A binder for the DUF982 domain-containing protein of the Rhizobium/Agrobacterium group faces a chemically mixed surface. Leucine, valine and methionine side chains lie among charged and polar groups, so covering the hydrophobic surface risks stripping water from charges without offering them a partner. All effects on binding described here, like the structures, are computed rather than measured.

Target sequence: MDDIPWHESVLFELNDRQDVITVSSSLEAADLLLNKWPKKRGPSYKLAVMTCLDSFRGKQPPELVRQDLIAAAIEAHIYVKPRSINT

Starting minibinder, 94 residues: SEEEGESEEARRLRAAEKLLMRRGAVFFALGADEHAARVAAEDPEAARLLREADELFDRLARASGEEKRRVMDKLLEVADAEDRWLRRNPARLQ

Folding the sequences together gives this model.
């Protein structure tokens, strides 16, 4: 129910680095995965979606969503940069 | 001493099994994995669950609005069924 921010956000550069998106929570991760993800959708993508849905049910911690989202981005060849919360 | 019987190797194996089972759907969401494919070839229930999940992910990619929500709810139901299957079949983690 509540969308608790991660300890550290993650920056993603999609569409040949033209779209810069910072993700800080499971809800924002779901939006990226479901609405803005490229067509290349392998097993890491599917895992990230499932972890995201499970986190909304309280079955998985939000930090795991972050980790799985990063793995999905690597699989899709999306540039990823972890970011500190304090900026 | 009773439990010095658990070697470091056994402990690491249990940790690996716990990681694989932390998401019941992890094993099946990796349907392209040779291991998951072999399990599906040997178990009709596993095969059905994997096929249903794949179909739902295809629908999810095209869905919008309320249909997307319905597909996500069905994915959770399949994931729960995969979790129960995996708990009944722990040897299949190999």
């Amino acid at each position: 129910m509540d969308d608790i921010p991660w300890h550290e956000s993650v920056l993603f550069e999609l569409n040949d680095r033209q779209d810069v998106i910072t993700v800080s929570s499971s809800l924002e991760a779901a939006d990226l995965l479901l609405n803005k993800w490229p067509k290349k959708r392998g097993p890491s993508y599917k895992l990230a979606v499932m972890t995201c849905l499970d986190s909304f049910r309280g079955k998985q911690p939000p930090e795991l969503v972050r980790q799985d989202l990063i793995a999905a981005a690597i699989e899709a060849h999306i540039y990823v940069k972890p970011r500190s919360i304090n900026t | 001493s009773e439990e010095e019987g658990e070697s470091e190797e056994a402990r690491r194996l249990r940790a690996a099994e716990k990681l694989l089972m932390r998401r019941g759907a992890v094993f099946f969401a990796l349907g392209a994995d040779e291991h998951a494919a072999r399990v599906a070839a040997e178990d009709p229930e596993a095969a059905r669950l994997l096929r249903e999940a794949d179909e739902l992910f295809d629908r999810l990619a095209r869905a919008s609005g309320e249909e997307k929500r319905r597909v996500m709810d069905k994915l959770l139901e399949v994931a729960d069924a995969e979790d129960r299957w995996l708990r009944r079949n722990p040897a299949r983690l190999q």

Initially, the binder's helix 1 meets target Leu47, Met50, Gln60 and Leu64. Helices 3 and 4 cover target Leu34, Val49, Met50 and Leu53 and form salt bridges to target Lys46 and Arg57. Each mutant carries replacements in the binder and is compared with the baseline, the best design so far.

With K18F/L30E, computed binding goes up sharply, and this mutant becomes the baseline. Binder position 18 has no lasting contact before or after, and position 30 only grazes target Pro43, so direct contacts do not explain the gain. The binder shifts, bringing its Leu13 and Glu17 against target Leu64.

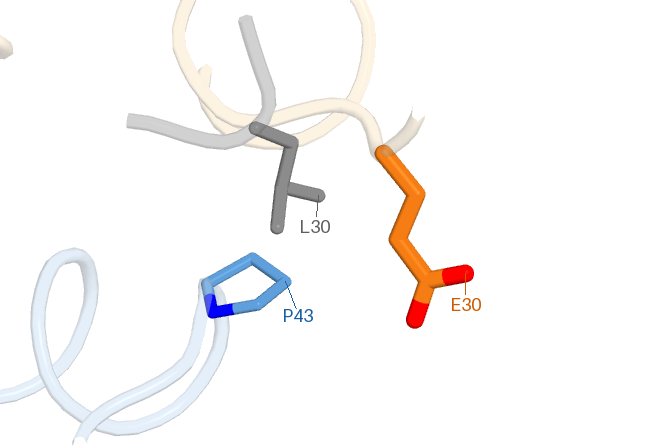
L30E near target Pro43, with the old binder superposed on the new pose (old side chain gray, new orange, target residues blue). Here and below, any dashes link polar atoms that lie close in one sampled model; only those that persist from model to model count as bonds in the text.

F28I/A61I is predicted to destabilize the complex greatly. In the baseline, binder Phe28 lies against target Lys46, Leu47 and Met50, while binder Ala61 brushes target Arg41. The mutant cannot be placed reliably, so either the lost ring or the added bulk could be responsible.

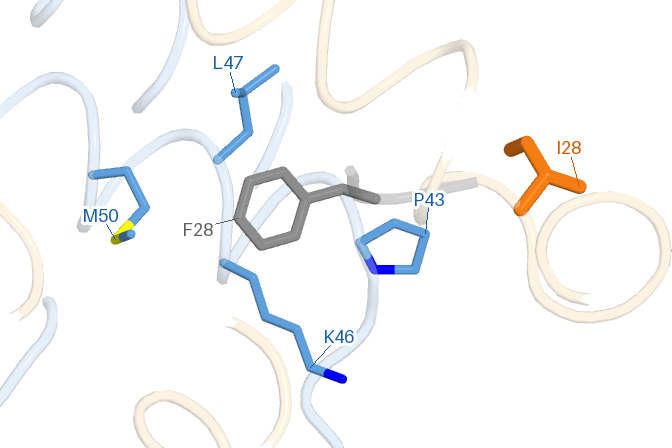
F28I superposed on the earlier pose, with target Pro43, Lys46, Leu47 and Met50.

L20S/A25R raises computed binding, and both replacements are carried forward. Serine gives up binder Leu20's contacts with target Leu47, Leu64 and Asp68, but Arg25, replacing an unengaged alanine, forms a salt bridge to target Asp54. The pose also shifts, bringing binder Phe18 onto target Gln60. These gains plausibly outweigh the losses and the nearby positive charge of target Arg57.

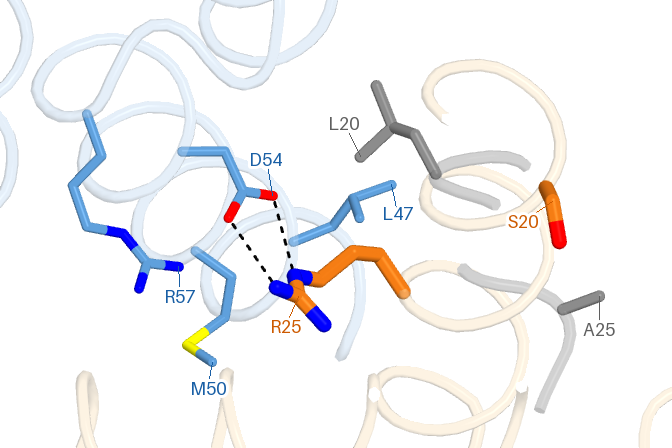
L20S/A25R with target Leu47, Met50, Asp54 and Arg57, the old binder superposed on the new pose.

M21R/R62E is predicted to stabilize the complex and joins the baseline. Like methionine, binder Arg21 rests against target Lys59, but it adds a hydrogen bond to that residue's backbone, which may offset their like charges. Binder position 62 has no persistent contact in either form, although a contribution from its charge reversal cannot be excluded.

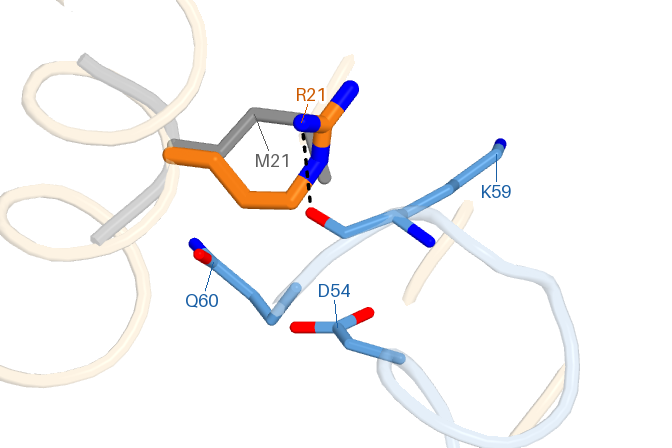
M21R beside target Asp54, Lys59 and Gln60.

For L60V/L76M, computed binding goes down, leaving the baseline unchanged. Binder Met76 keeps leucine's contacts with target Leu53 and Arg57, whereas the shorter Val60 scarcely reaches target Leu34. Binder Lys68 also stops packing against that leucine, suggesting that poorer hydrophobic coverage is the cost.

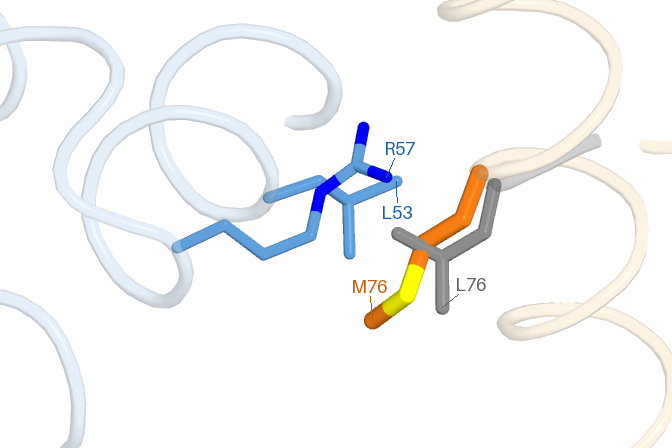
L76M with target Leu53 and Arg57.

V26R/F57P sends computed binding steeply down. Binder Arg26 retains little of valine's contact with target Leu47. Binder Phe57 spans target Tyr45, Lys46, Val49 and Met50, but proline loses Tyr45 and Met50. Lacking an amide hydrogen, it may also distort helix 3.

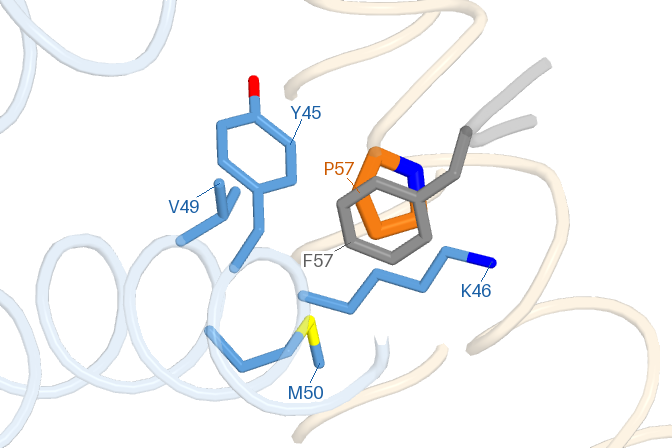
F57P facing target Tyr45, Lys46, Val49 and Met50.

L76Y/E82L is predicted to be strongly destabilizing. Binder Tyr76 keeps leucine's partners and adds target Asp54, while Leu82 loses glutamate's faint contact with target Met50. Elsewhere, binder Phe57, Ala61 and Met72 lose target Tyr45, Arg41 and Val49, respectively, so the harm may come from loosening the surrounding interface.

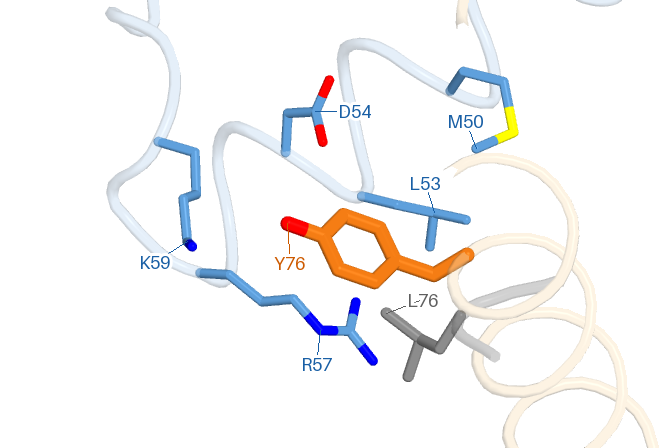
L76Y among target Met50, Leu53, Asp54, Arg57 and Lys59.

With R25P/A61I, computed binding falls far below the baseline. Binder Ile61 contacts target Arg41 as alanine does, but Pro25 removes the salt bridge to target Asp54. Binder Phe18 and Arg21 also lose their hydrogen bonds to the target loop at Lys59 and Gln60, consistent with proline disturbing helix 1.

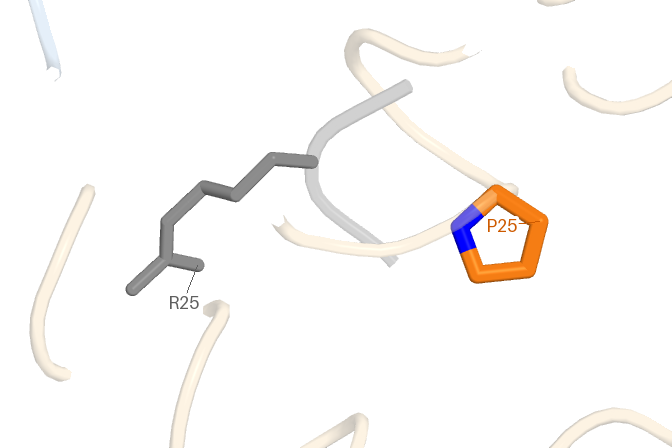
R25P, with the old binder superposed on the new pose and no target residue near enough to draw.

L76F/D80E leaves computed binding about the same, and the baseline is retained. Binder Phe76 loses target Leu53, and Glu80 loses aspartate's salt bridge to target Lys59. Both still engage target Arg57, and the lost contacts appear dispensable in this combination.

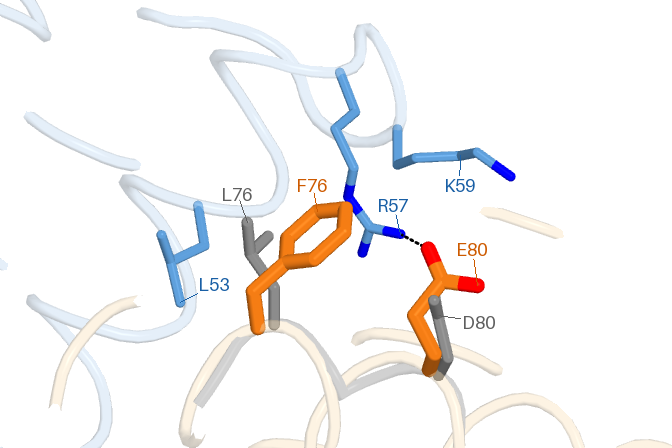
L76F/D80E near target Leu53, Arg57 and Lys59.

F18N/A61W is predicted to destabilize the complex severely. Binder Phe18 lies along target Lys59, Gln60 and Pro61, with a backbone hydrogen bond to Gln60, and asparagine keeps none of this. Binder Trp61 reaches target Trp37 as well as Arg41, but binder Lys68 and Met72 lose some packing. Release of the loop and crowding by tryptophan may both contribute.

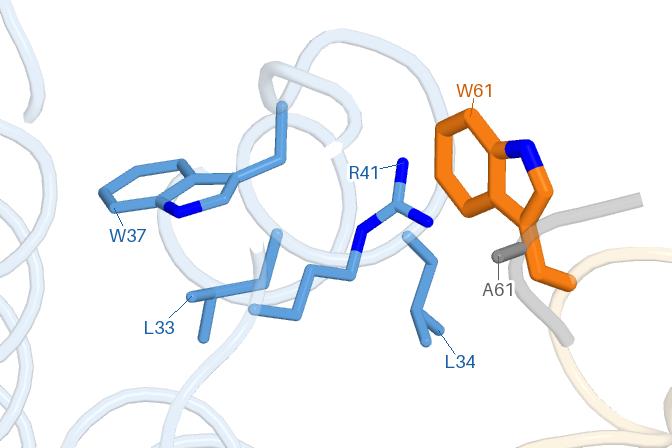
A61W with target Leu33, Leu34, Trp37 and Arg41.

For F18R/E82M, computed binding is essentially unchanged, and neither replacement is kept. Binder Arg18 preserves the backbone hydrogen bond to target Gln60, still lies against Gln60 and Pro61, and adds a hydrogen bond to the backbone of target Gly58. Binder Met82 meets target Met50 more fully than glutamate does. A long side chain can apparently stand in for the ring at position 18.

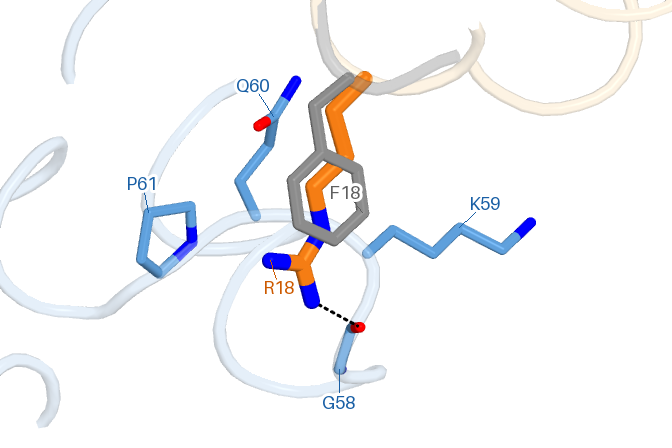
F18R alongside target Gly58, Lys59, Gln60 and Pro61.

R21N/L76A lowers computed binding. Binder Ala76 still contacts target Leu53 and Arg57, but Asn21 loses arginine's hold on target Lys59. The binder shifts, and its Phe18 loses much of its contact with the same loop. Asparagine may be too short to supply the hydrogen bond that arginine makes.

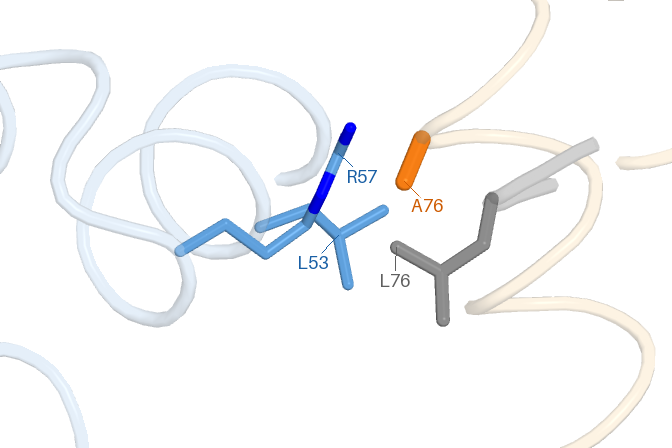
L76A opposite target Leu53 and Arg57.

K68L/D83W is predicted to destabilize the complex. The side chain of binder Leu68 cannot make lysine's hydrogen bonds to target Asn35 and the Leu34 backbone. Binder Trp83 trades a salt bridge with target Lys59 for contacts with target Asp54 and Gln60, including a hydrogen bond to the former. In the shifted pose, these additions seem insufficient compensation.

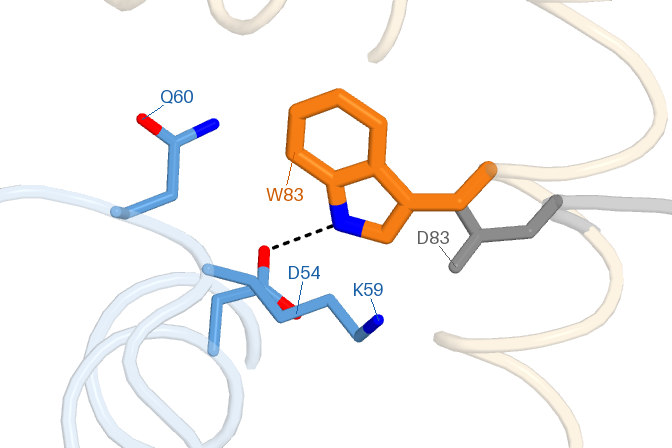
D83W near target Asp54, Lys59 and Gln60.

With F18R/F57I, computed binding goes down. Binder Arg18 again holds target Gln60 and Pro61, and its earlier tolerance points toward Ile57 as the cause. Isoleucine meets the same target residues as phenylalanine but may fill the space less well. Binder Met72 also loses target Leu34 and Val49.

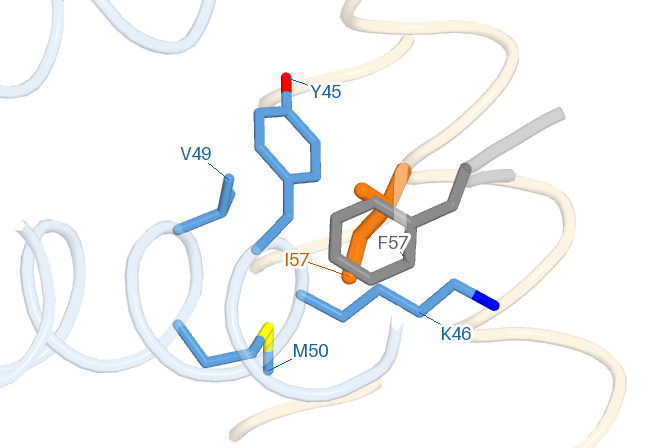
F57I with target Tyr45, Lys46, Val49 and Met50.

R25V/L60K produces a large drop in computed binding. No dependable pose emerges, so any explanation rests on the baseline. Valine cannot reproduce binder Arg25's salt bridge to target Asp54, and lysine puts a charge where binder Leu60 covers target Leu34.

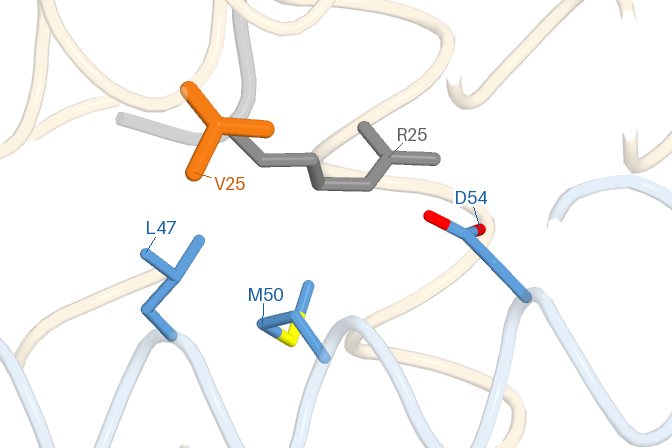
R25V superposed on the earlier pose, with target Leu47, Met50 and Asp54.

For R21W/E30M, the prediction is a destabilized complex. Binder Trp21 settles against target Asp54 and Gln60, and Met30 makes fuller contact with target Pro43. However, arginine's hydrogen bond to the target Lys59 backbone disappears, along with much of binder Phe18's grip on the loop. New packing apparently does not repay those losses.

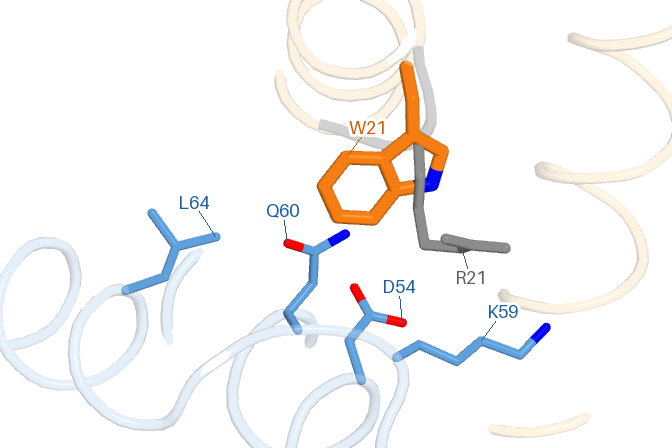
R21W among target Asp54, Lys59, Gln60 and Leu64.

R25E/D80N brings computed binding down. Binder Glu25 loses the salt bridge to target Asp54 and may be repelled by it. Binder Asn80 offers only a hydrogen bond to target Arg57 in place of salt bridges to Arg57 and Lys59. The pose shifts, suggesting that these charge pairs help position the binder.

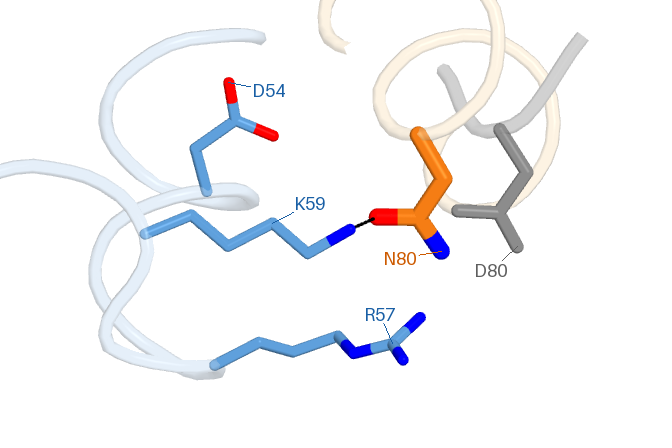
D80N beside target Asp54, Arg57 and Lys59.

K68E/L75M is predicted to destabilize the complex greatly. Binder Met75 contacts target Met50 and Leu53 more fully than leucine, but Glu68 only skims target Leu34 and Asn35, and the binder moves. A carboxylate cannot donate lysine's hydrogen bonds, which probably contributes to the loss.

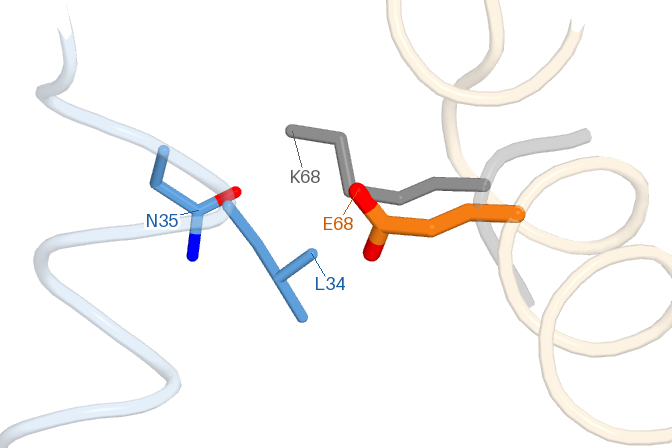
K68E facing target Leu34 and Asn35.

With A29L/L76S, computed binding holds roughly steady, and the baseline stands. Binder Leu29 keeps target Leu47 and exchanges Pro43 for Lys46, while Ser76 hardly reaches target Leu53 and Arg57. Either packing at binder position 76 matters little or Leu29 makes up for its loss.

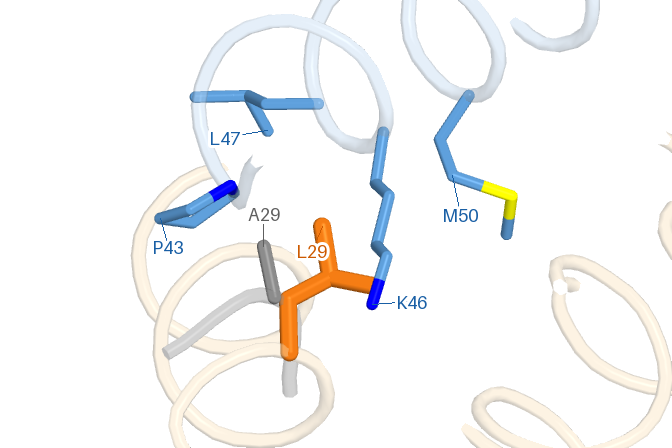
A29L with target Pro43, Lys46, Leu47 and Met50.

The best design overall is K18F/L20S/M21R/A25R/L30E/R62E, with a confidently modelled interface and computed binding far above that of the starting binder.

Final sequence: SEEEGESEEARRLRAAEFLSRRRGRVFFAEGADEHAARVAAEDPEAARLLREADELFDRLAEASGEEKRRVMDKLLEVADAEDRWLRRNPARLQ

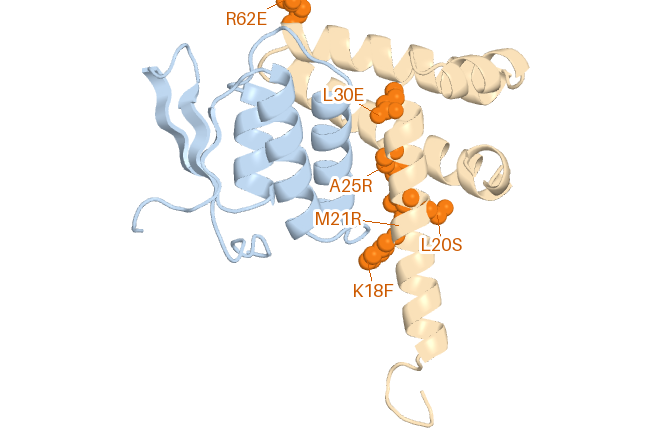
The whole final complex, with the target pale blue, the binder pale orange and side chains that differ from the start as orange spheres.

The predictions favor a hydrophobic center bordered by well-matched polar groups, although paired replacements make each residue's role an inference. In the center, they favor an aromatic ring at binder position 57 over target Tyr45, Lys46, Val49 and Met50, and leucine at 60 against target Leu34, with binder Met72 alongside. Around it, they favor lysine at binder position 68 to donate hydrogen bonds to target Leu34 and Asn35, arginine at 25 opposite target Asp54, and an acidic residue at 80 opposite target Arg57. The target loop from Lys59 to Pro61 is best served by arginine at binder position 21 and phenylalanine or arginine at 18.

Binder position 76 appears more permissive, accepting phenylalanine or serine in the combinations tried. The predictions disfavor proline in the contacting helices, bulky replacements for binder Ala61, and trading the bordering hydrogen bonds and salt bridges for extra hydrophobic contact.